Mutating a minibinder against the Streptomyces LexA DNA-binding domain

The target is a LexA repressor DNA-binding domain-containing protein from Streptomyces.

Target sequence: MTDPQQRIARVIRELTDEAGYPPSIREIAGVVGLSASTIAYHLQAMEREGIVTHAPGRSRSYLVYM

Starting binder: SKPLMKASEVLEMLKKDPEAALKYLLQDFTEEVLESYSDDEFDEVMRKIFTVIREAIASGKNPEVARLAREYLSRLFSPL

Predicted complex (target, then binder):
């Protein structure tokens, strides 16, 4: 897992725990400090690697799978 | 040459004509356009963009589309 992926995974866990539901890509981007497009790229890579799950067609659906 | 494309229009272009879509993305797909999309629209558009990019680079069937795809990725990770 790359350094950006580690930060993203941590932020998803933190925001999900805080809110009770998964964050949007734009919310993740705001906390991590990368563009929303860059976060989207990493999330899709993490999904292919089995690090996160995602419900197709839904924002707020990325969850860290461990 | 400055109208904001709706998410549905970008998705259709990505499906029908990937070369034109990638040219648009490199030239006119600004933060202003992206900010106009809902979270659901943004997720869908970005998923399609990276699917097209991965397929273009993997297949190599259209070298110009592959070149544009690699240029988009290069700009995504550029400083600032």
């Amino acid at each position: 897992m790359t350094d950006p992926q580690q930060r993203i995974a941590r932020v998803i866990r933190e925001l999900t725990d805080e809110a009770g539901y998964p964050p949007s890509i734009r919310e993740i981007a705001g906390v991590v400090g990368l563009s929303a497009s860059t976060i989207a790229y990493h999330l899709q890579a993490m999904e292919r690697e089995g690090i996160v799950t995602h419900a197709p067609g839904r924002s707020r659906s990325y969850l860290v799978y461990m | 040459s400055k109208p904001l494309m709706k998410a549905s229009e970008v998705l259709e272009m990505l499906k029908k004509d990937p070369e034109a879509a990638l040219k648009y993305l490199l030239q006119d797909f600004t933060e202003e356009v992206l900010e106009s999309y809902s979270d659901d629209e943004f997720d869908e558009v970005m998923r399609k963009i990276f699917t097209v990019i991965r397929e273009a680079i993997a297949s190599g069937k259209n070298p110009e589309v592959a070149r544009l795809a690699r240029e988009y990725l290069s700009r995504l990770f550029s400083p600032l």

All structures and effects on binding described here are computer predictions, not laboratory measurements.

Following L34Y, D39N and D40A, the complex is predicted to be far less stable than with the starting design, our first parent. In the parent, Asp39 forms a salt bridge with target Arg26, Leu34 hydrogen-bonds to that arginine through its backbone, and Asp40 bonds to target Ser59. The variant has no reliable pose, plausibly because both carboxylates are gone.

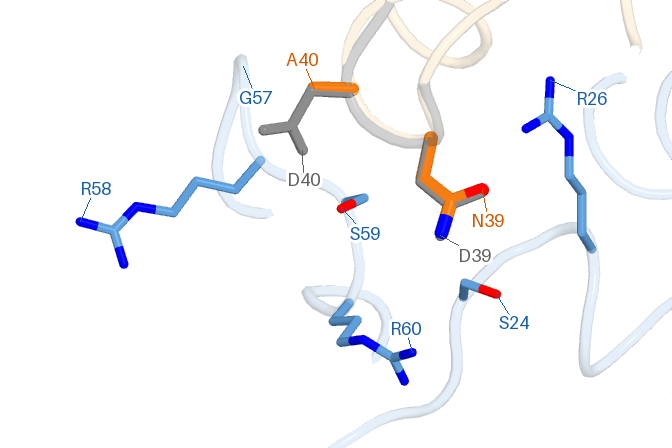
D39N and D40A overlaid on the parent's pose near target Arg26 and Ser59, with old side chains gray, new ones orange and target residues blue. Dashes in these pictures mark polar contacts in a single prediction; a bond that most other predictions lack is treated as absent in the text.

If D39N, D43S and F77K are engineered into the parent, the target is expected to find it a much looser partner. The charge facing target Arg26 is removed, as are the side chains resting on target Ile25 (Asp43) and on Thr38 and Tyr41 (Phe77). No convincing arrangement emerges to show which loss matters most.

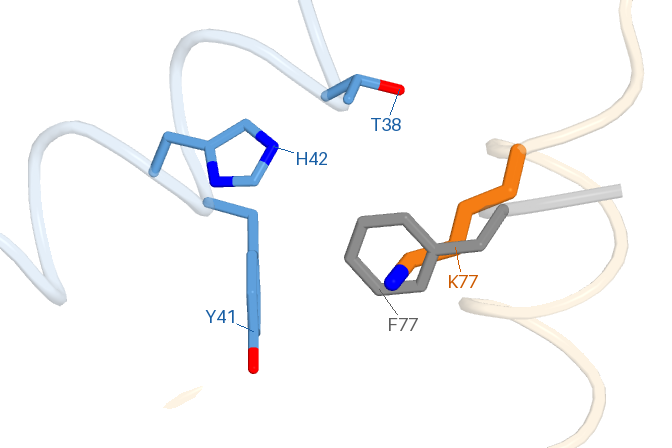
F77K overlaid on the parent's pose beside target Thr38, Tyr41 and His42.

The F42Y, F50Y, F77V variant is predicted to be much the weaker binder. The parent's Phe42 lies against target Ile25, Arg26 and Ala36, and its Phe50 against Ala40, Tyr41 and Gln44. Added hydroxyls may fit poorly there, and valine may cover too little, but the new contacts are uncertain.

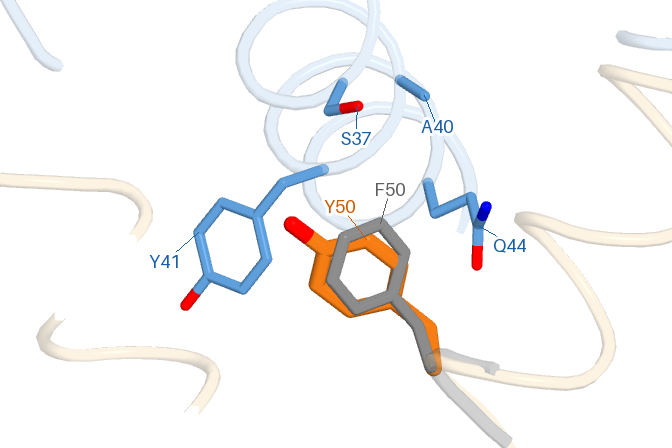
F50Y overlaid on the parent's pose near target Ala40, Tyr41 and Gln44.

After S38D, F50M and L76I, the modelled complex is less stable. Binder Asp38 gains a backbone hydrogen bond to target Arg26. Binder Met50 keeps phenylalanine's packing partners and takes over Met46's backbone bond to target Gln44. However, Ile76 loses leucine's packing against target Thr38 and Tyr41, a possible source of the decline.

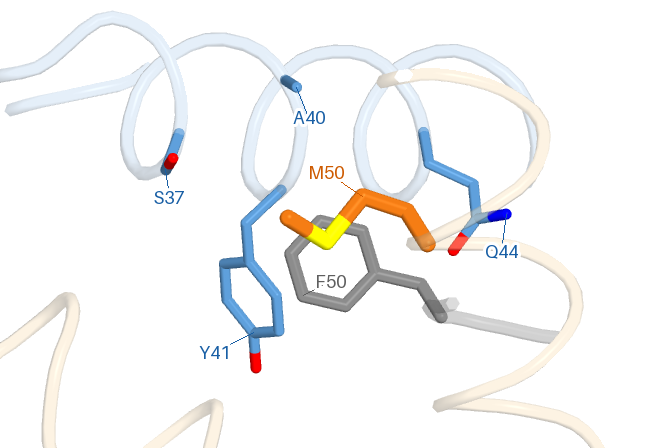
F50M beside target Ala40, Tyr41 and Gln44.

Put F42L, R47V and L80N into the binder, and it becomes a tighter predicted partner. Leu42 retains only the contact with target Arg26. Val47 gives up arginine's salt bridge to target Glu47 and hydrogen bonds to His54 and Tyr62, while binder position 80 stays unengaged. Elsewhere, binder Asp43 now meets target Gly57 and Arg58, and binder Arg54 bonds to target Gln44. Perhaps smaller side chains let the helix settle better. This variant becomes the parent.

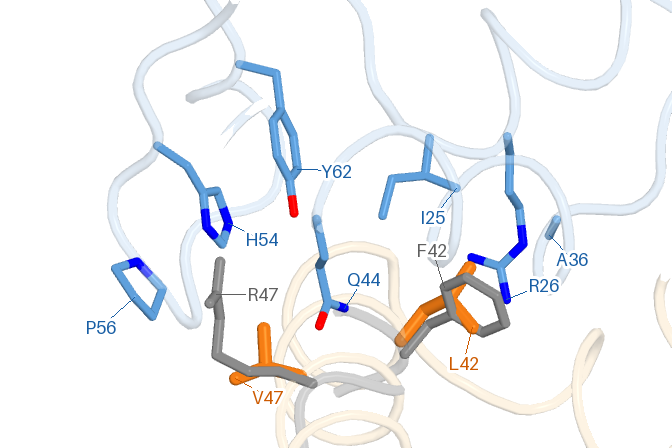
F42L and R47V with target Ile25, Arg26, Gln44, His54 and Tyr62.

Built from that parent, the D40S, F50S, F77D variant is computed to be the weaker binder. Ser40 loses the hydrogen bonds to target Ser59, and Ser50 no longer covers target Ala40 or Tyr41. The binder shifts, with Asp77 bonding to target Ser35 and Thr38 but leaving Tyr41 and His42. The new polar contacts apparently cannot repay the losses.

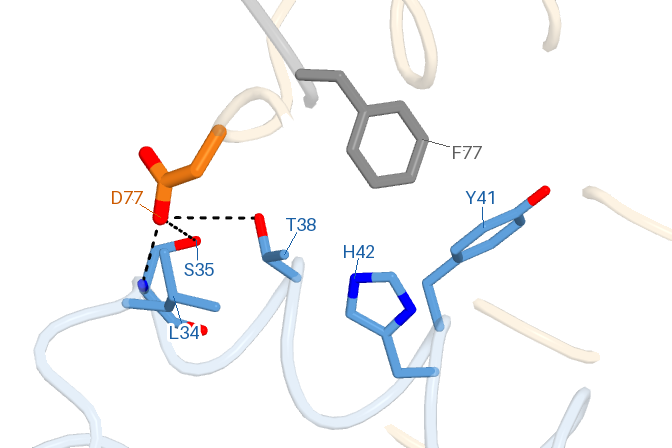
F77D among target Ser35, Thr38, Tyr41 and His42.

Following D43Y, F50V and L76Y, predicted stability falls. Tyr43 reaches a broad target patch including Ile25, His54 and Tyr62, and bonds to target Glu47. But the binder moves, Val50 loses target Ala40, and Tyr76 only grazes target Ser37. A well-packed new residue need not mean a better interface overall.

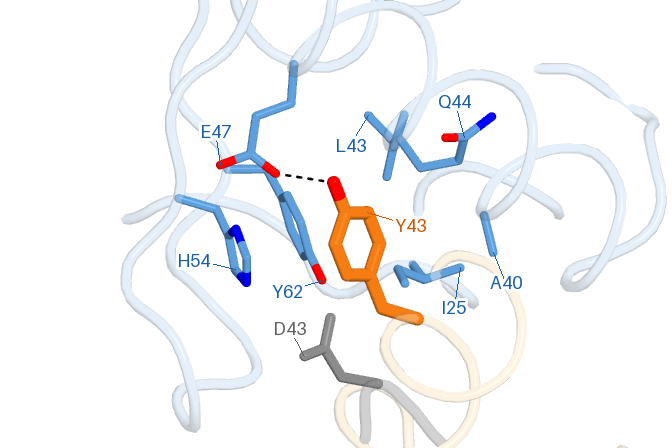
D43Y with target Ile25, Glu47, His54 and Tyr62.

If the binder receives D39A, D43G and L76Y, it is expected to be a far looser partner. Alanine cannot form the salt bridge to target Arg26, and glycine removes the side chain that bonds to target His54 and Gly57. Glycine may also weaken the binder's helix, though no dependable pose is available to check.

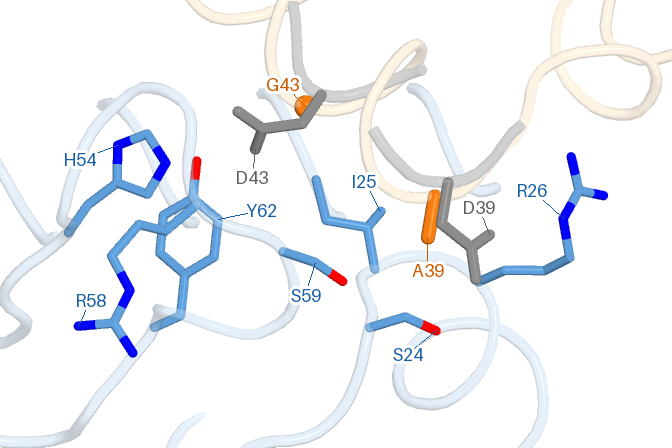
D43G and D39A near target Ile25, Arg26 and His54.

The D40E, L42M, V47K variant is a much weaker binder in the prediction. The parent's Asp40 bonds to target Ser59, its Leu42 touches target Arg26, and its Val47 makes only glancing contact. All three side chains lengthen, so crowding is conceivable, but the variant cannot be placed with confidence.

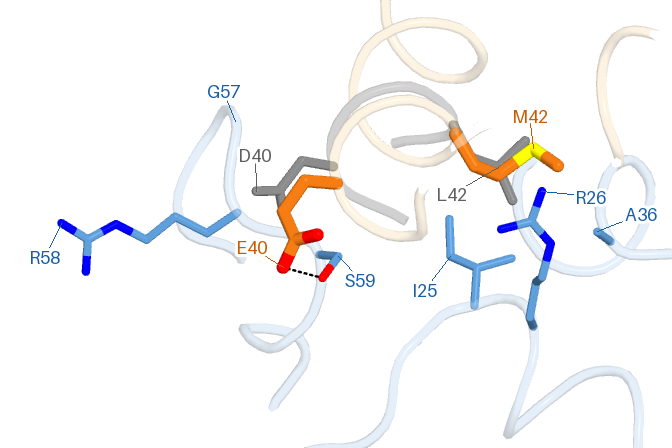
D40E and L42M near target Arg26 and Ser59.

With L34W, Y37E and Y72S, the computed complex is far less stable. The parent's Leu34 and Tyr37 bond to target Arg26 through their backbones, and its Tyr72 merely brushes target Ser37. Those contacts do not explain why the pose becomes uncertain. These side chains may instead support the binder's own fold.

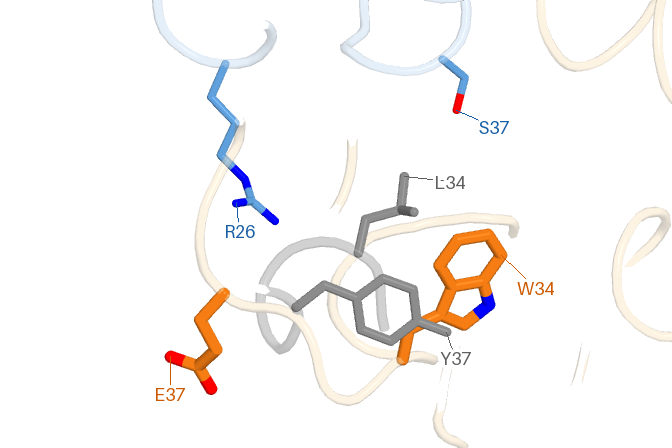
L34W and Y37E overlaid on the parent's pose with target Arg26 and Ser37.

Engineering in D39P, M46S and F77N gives the target a much looser predicted partner. Proline removes the charge paired with target Arg26. Small polar residues replace Met46, which covers target Ser37 and Ala40, and Phe77, which covers target Thr38, Tyr41 and His42. Any of these could account for the lack of a clear binding mode.

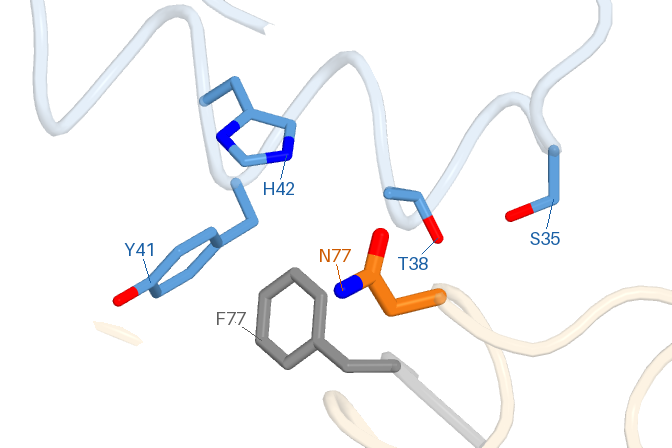
F77N overlaid on the parent's pose near target Thr38, Tyr41 and His42.

The M46L, F50M, A58E variant is predicted to be the stronger binder. Leu46 keeps target Ser37 and Ala40 and adds Ile25 and Ala36, suitable company for a hydrophobic side chain. Met50 preserves the old packing and takes over the backbone bond to target Gln44. Glu58 forms a salt bridge with target Arg48, where alanine had no lasting contact. F50M has now appeared in both a loss and a gain, so the credit belongs to the combination, which becomes the parent.

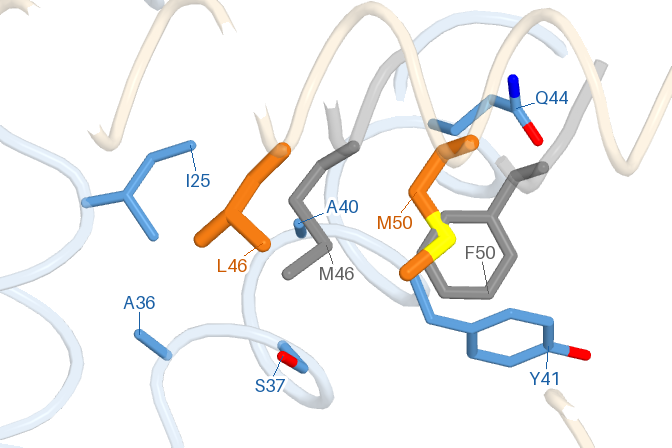
F50M and M46L against target Ile25, Ala36, Ala40, Tyr41 and Gln44.

Following K2P, R75K and S78A, the modelled complex is more stable. None of these positions holds a steady contact with the target before or after, so the interface does not explain the gain. All three mutations carry forward into the new parent.

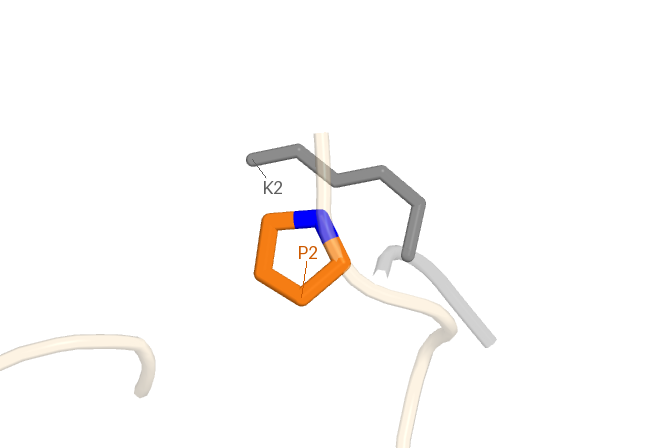
K2P, with no target residue near enough to draw.

If E35V, L46N and M50I go into this parent, the target is expected to find it a far looser partner. Binder Glu35 hardly touches the target, but Asn46 puts an amide where leucine meets target Ile25, Ala36 and Ala40. Branched Ile50 may also fit against target Tyr41 less easily than flexible methionine. The variant's placement is unresolved.

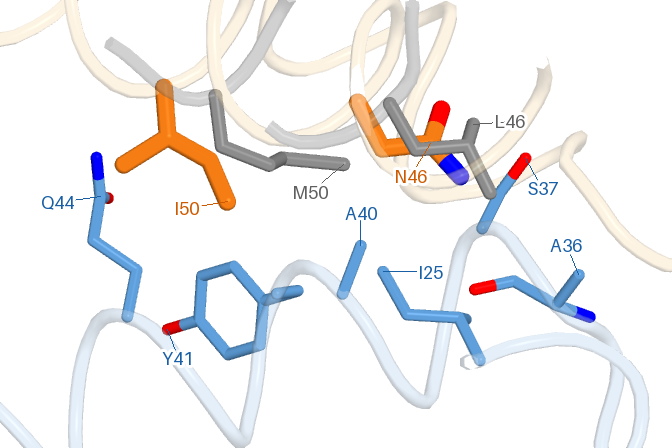
M50I and L46N overlaid on the parent's pose near target Ile25, Ala40 and Tyr41.

The S38D, D43Y, L73Q variant is computed to bind much more weakly. In this parent, Asp43 hydrogen-bonds to the backbone of target Ile25 and Arg60. Tyrosine packs nearby without those bonds, and binder Leu46 loses target Ile25. Binder positions 38 and 73 keep their partners, which makes D43Y the likeliest culprit, although Gln73 offers target Tyr41 a more polar surface.

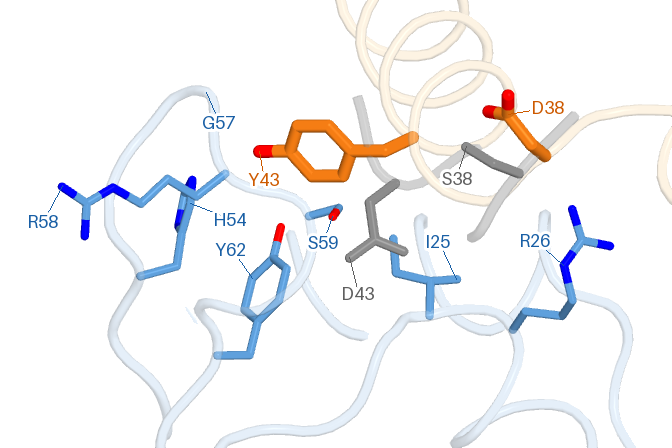
D43Y and S38D with target Ile25, Arg26, Ser59 and Tyr62.

After Y37Q, V47S and M50S, the complex is predicted to be far less stable. Gln37 keeps the backbone bond to target Arg26. Ser47 trades valine's packing against target His54 and Tyr62 for a hydrogen bond to Tyr62, and Ser50 bonds to the backbone of target Ala40 and Tyr41. Hydrogen bonds seem a poor substitute for nonpolar coverage here.

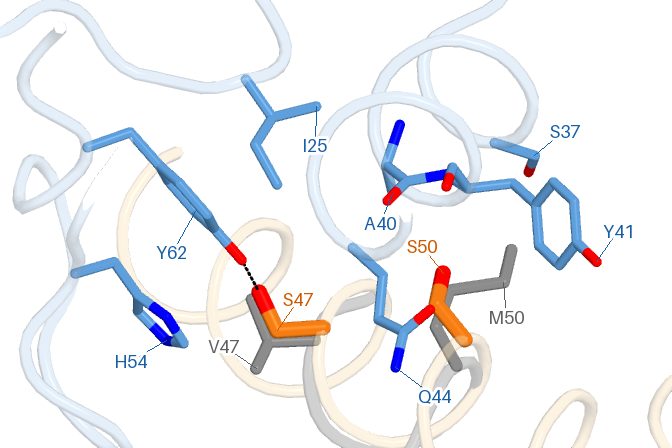
M50S and V47S near target Ala40, Tyr41, His54 and Tyr62.

Introduce Y37W, D43Q and M50W, and the binder is a much looser partner in the model. Trp37 retains the backbone bond to target Arg26. Gln43 bonds to the target's backbone at Arg58 instead of Ile25 and Arg60, and Trp50 keeps its packing partners but loses the bond to target Gln44. The larger side chains may disturb the hydrogen-bond geometry.

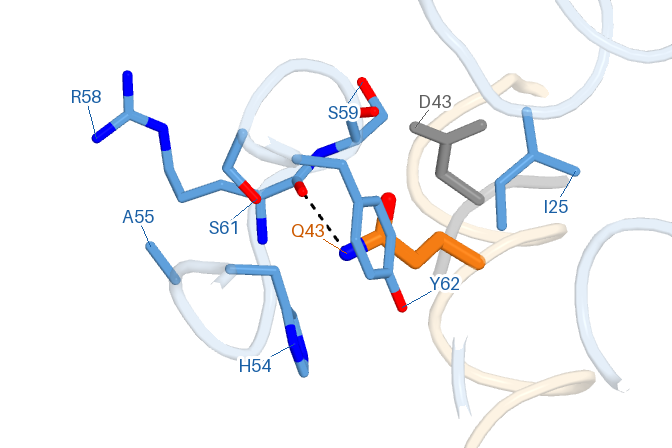
D43Q beside target Ile25, Arg58 and Ser59.

The L46N, R54D, E58W variant is predicted to be by far the weaker binder. Asp54 removes the parent's positive charge near target Arg48, but Trp58 cannot keep the salt bridge to it, and Asn46 again replaces a well-packed leucine. No trustworthy pose results, as in the other variants with a polar residue at binder position 46.

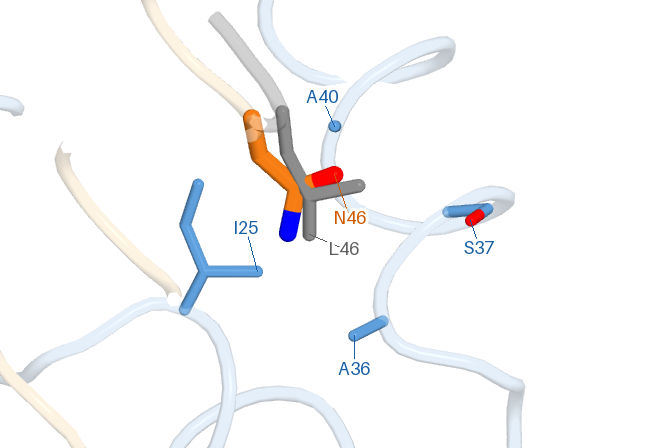
L46N with target Ile25, Ala36, Ser37 and Ala40.

Following M50Y, R54E and L76H, the computed complex is far less stable. Tyr50 adds hydrogen bonds to target Ser37, but His76 scarcely reaches target Ser37 and Thr38, where leucine packed. Glu54 bonds to target Gln44 without pairing with Arg48, and binder Glu58 loses its salt bridge. Those losses seem to outweigh any relief of charge repulsion.

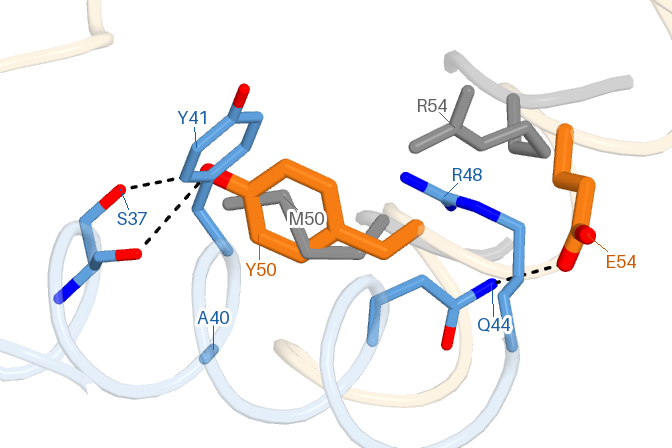
M50Y and R54E near target Ser37, Tyr41, Gln44 and Arg48.

The best design overall carries K2P, F42L, M46L, R47V, F50M, A58E, R75K, S78A and L80N. It is predicted to bind far better than the starting design, with a confidently modelled interface.

Final binder: SPPLMKASEVLEMLKKDPEAALKYLLQDFTEEVLESYSDDELDEVLVKIMTVIREAIESGKNPEVARLAREYLSKLFAPN

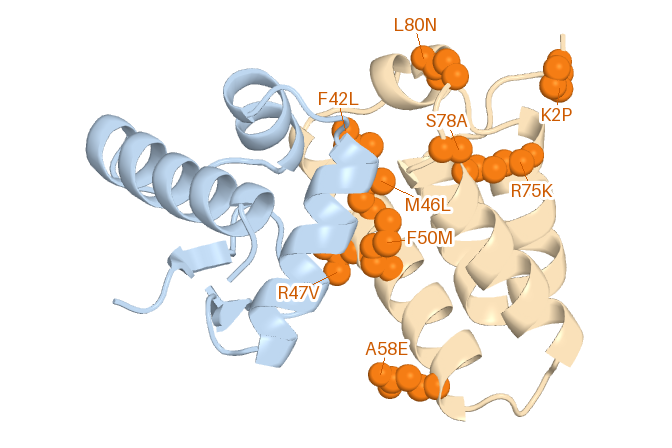
The final complex, with the target pale blue, the binder pale orange and side chains that differ from the start as orange spheres.

Since the mutations always come in groups, preferences at single positions are inferences. The predictions favor an acidic cluster on the binder: Asp39 pairing with target Arg26 and Arg60, Asp40 engaging target Ser59 and Arg60, and Asp43 bonding to the target's backbone. Every variant that alters one of these aspartates fares worse. Nearby, the backbones of binder Leu34 and Tyr37 also hold target Arg26.

Along the same helix as the aspartates, the predictions favor modestly sized hydrophobic residues: Leu42 on target Arg26, Leu46 on target Ile25, Ala36 and Ala40, Val47 on target His54 and Tyr62, and Met50 on target Ala40, Tyr41 and Gln44. Binder Arg54 packs beside target Arg48 despite their like charges, while Glu58 supplies the opposite charge. On the next helix, the binder's nonpolar Leu73, Leu76 and Phe77 cover target Ser37, Thr38 and Tyr41, and its Tyr72 bonds to target Ser37.

The predictions argue against disturbing the aspartates, placing polar residues at binder positions 46, 50 or 77, reshaping Leu76, or giving up nonpolar packing to gain hydrogen bonds.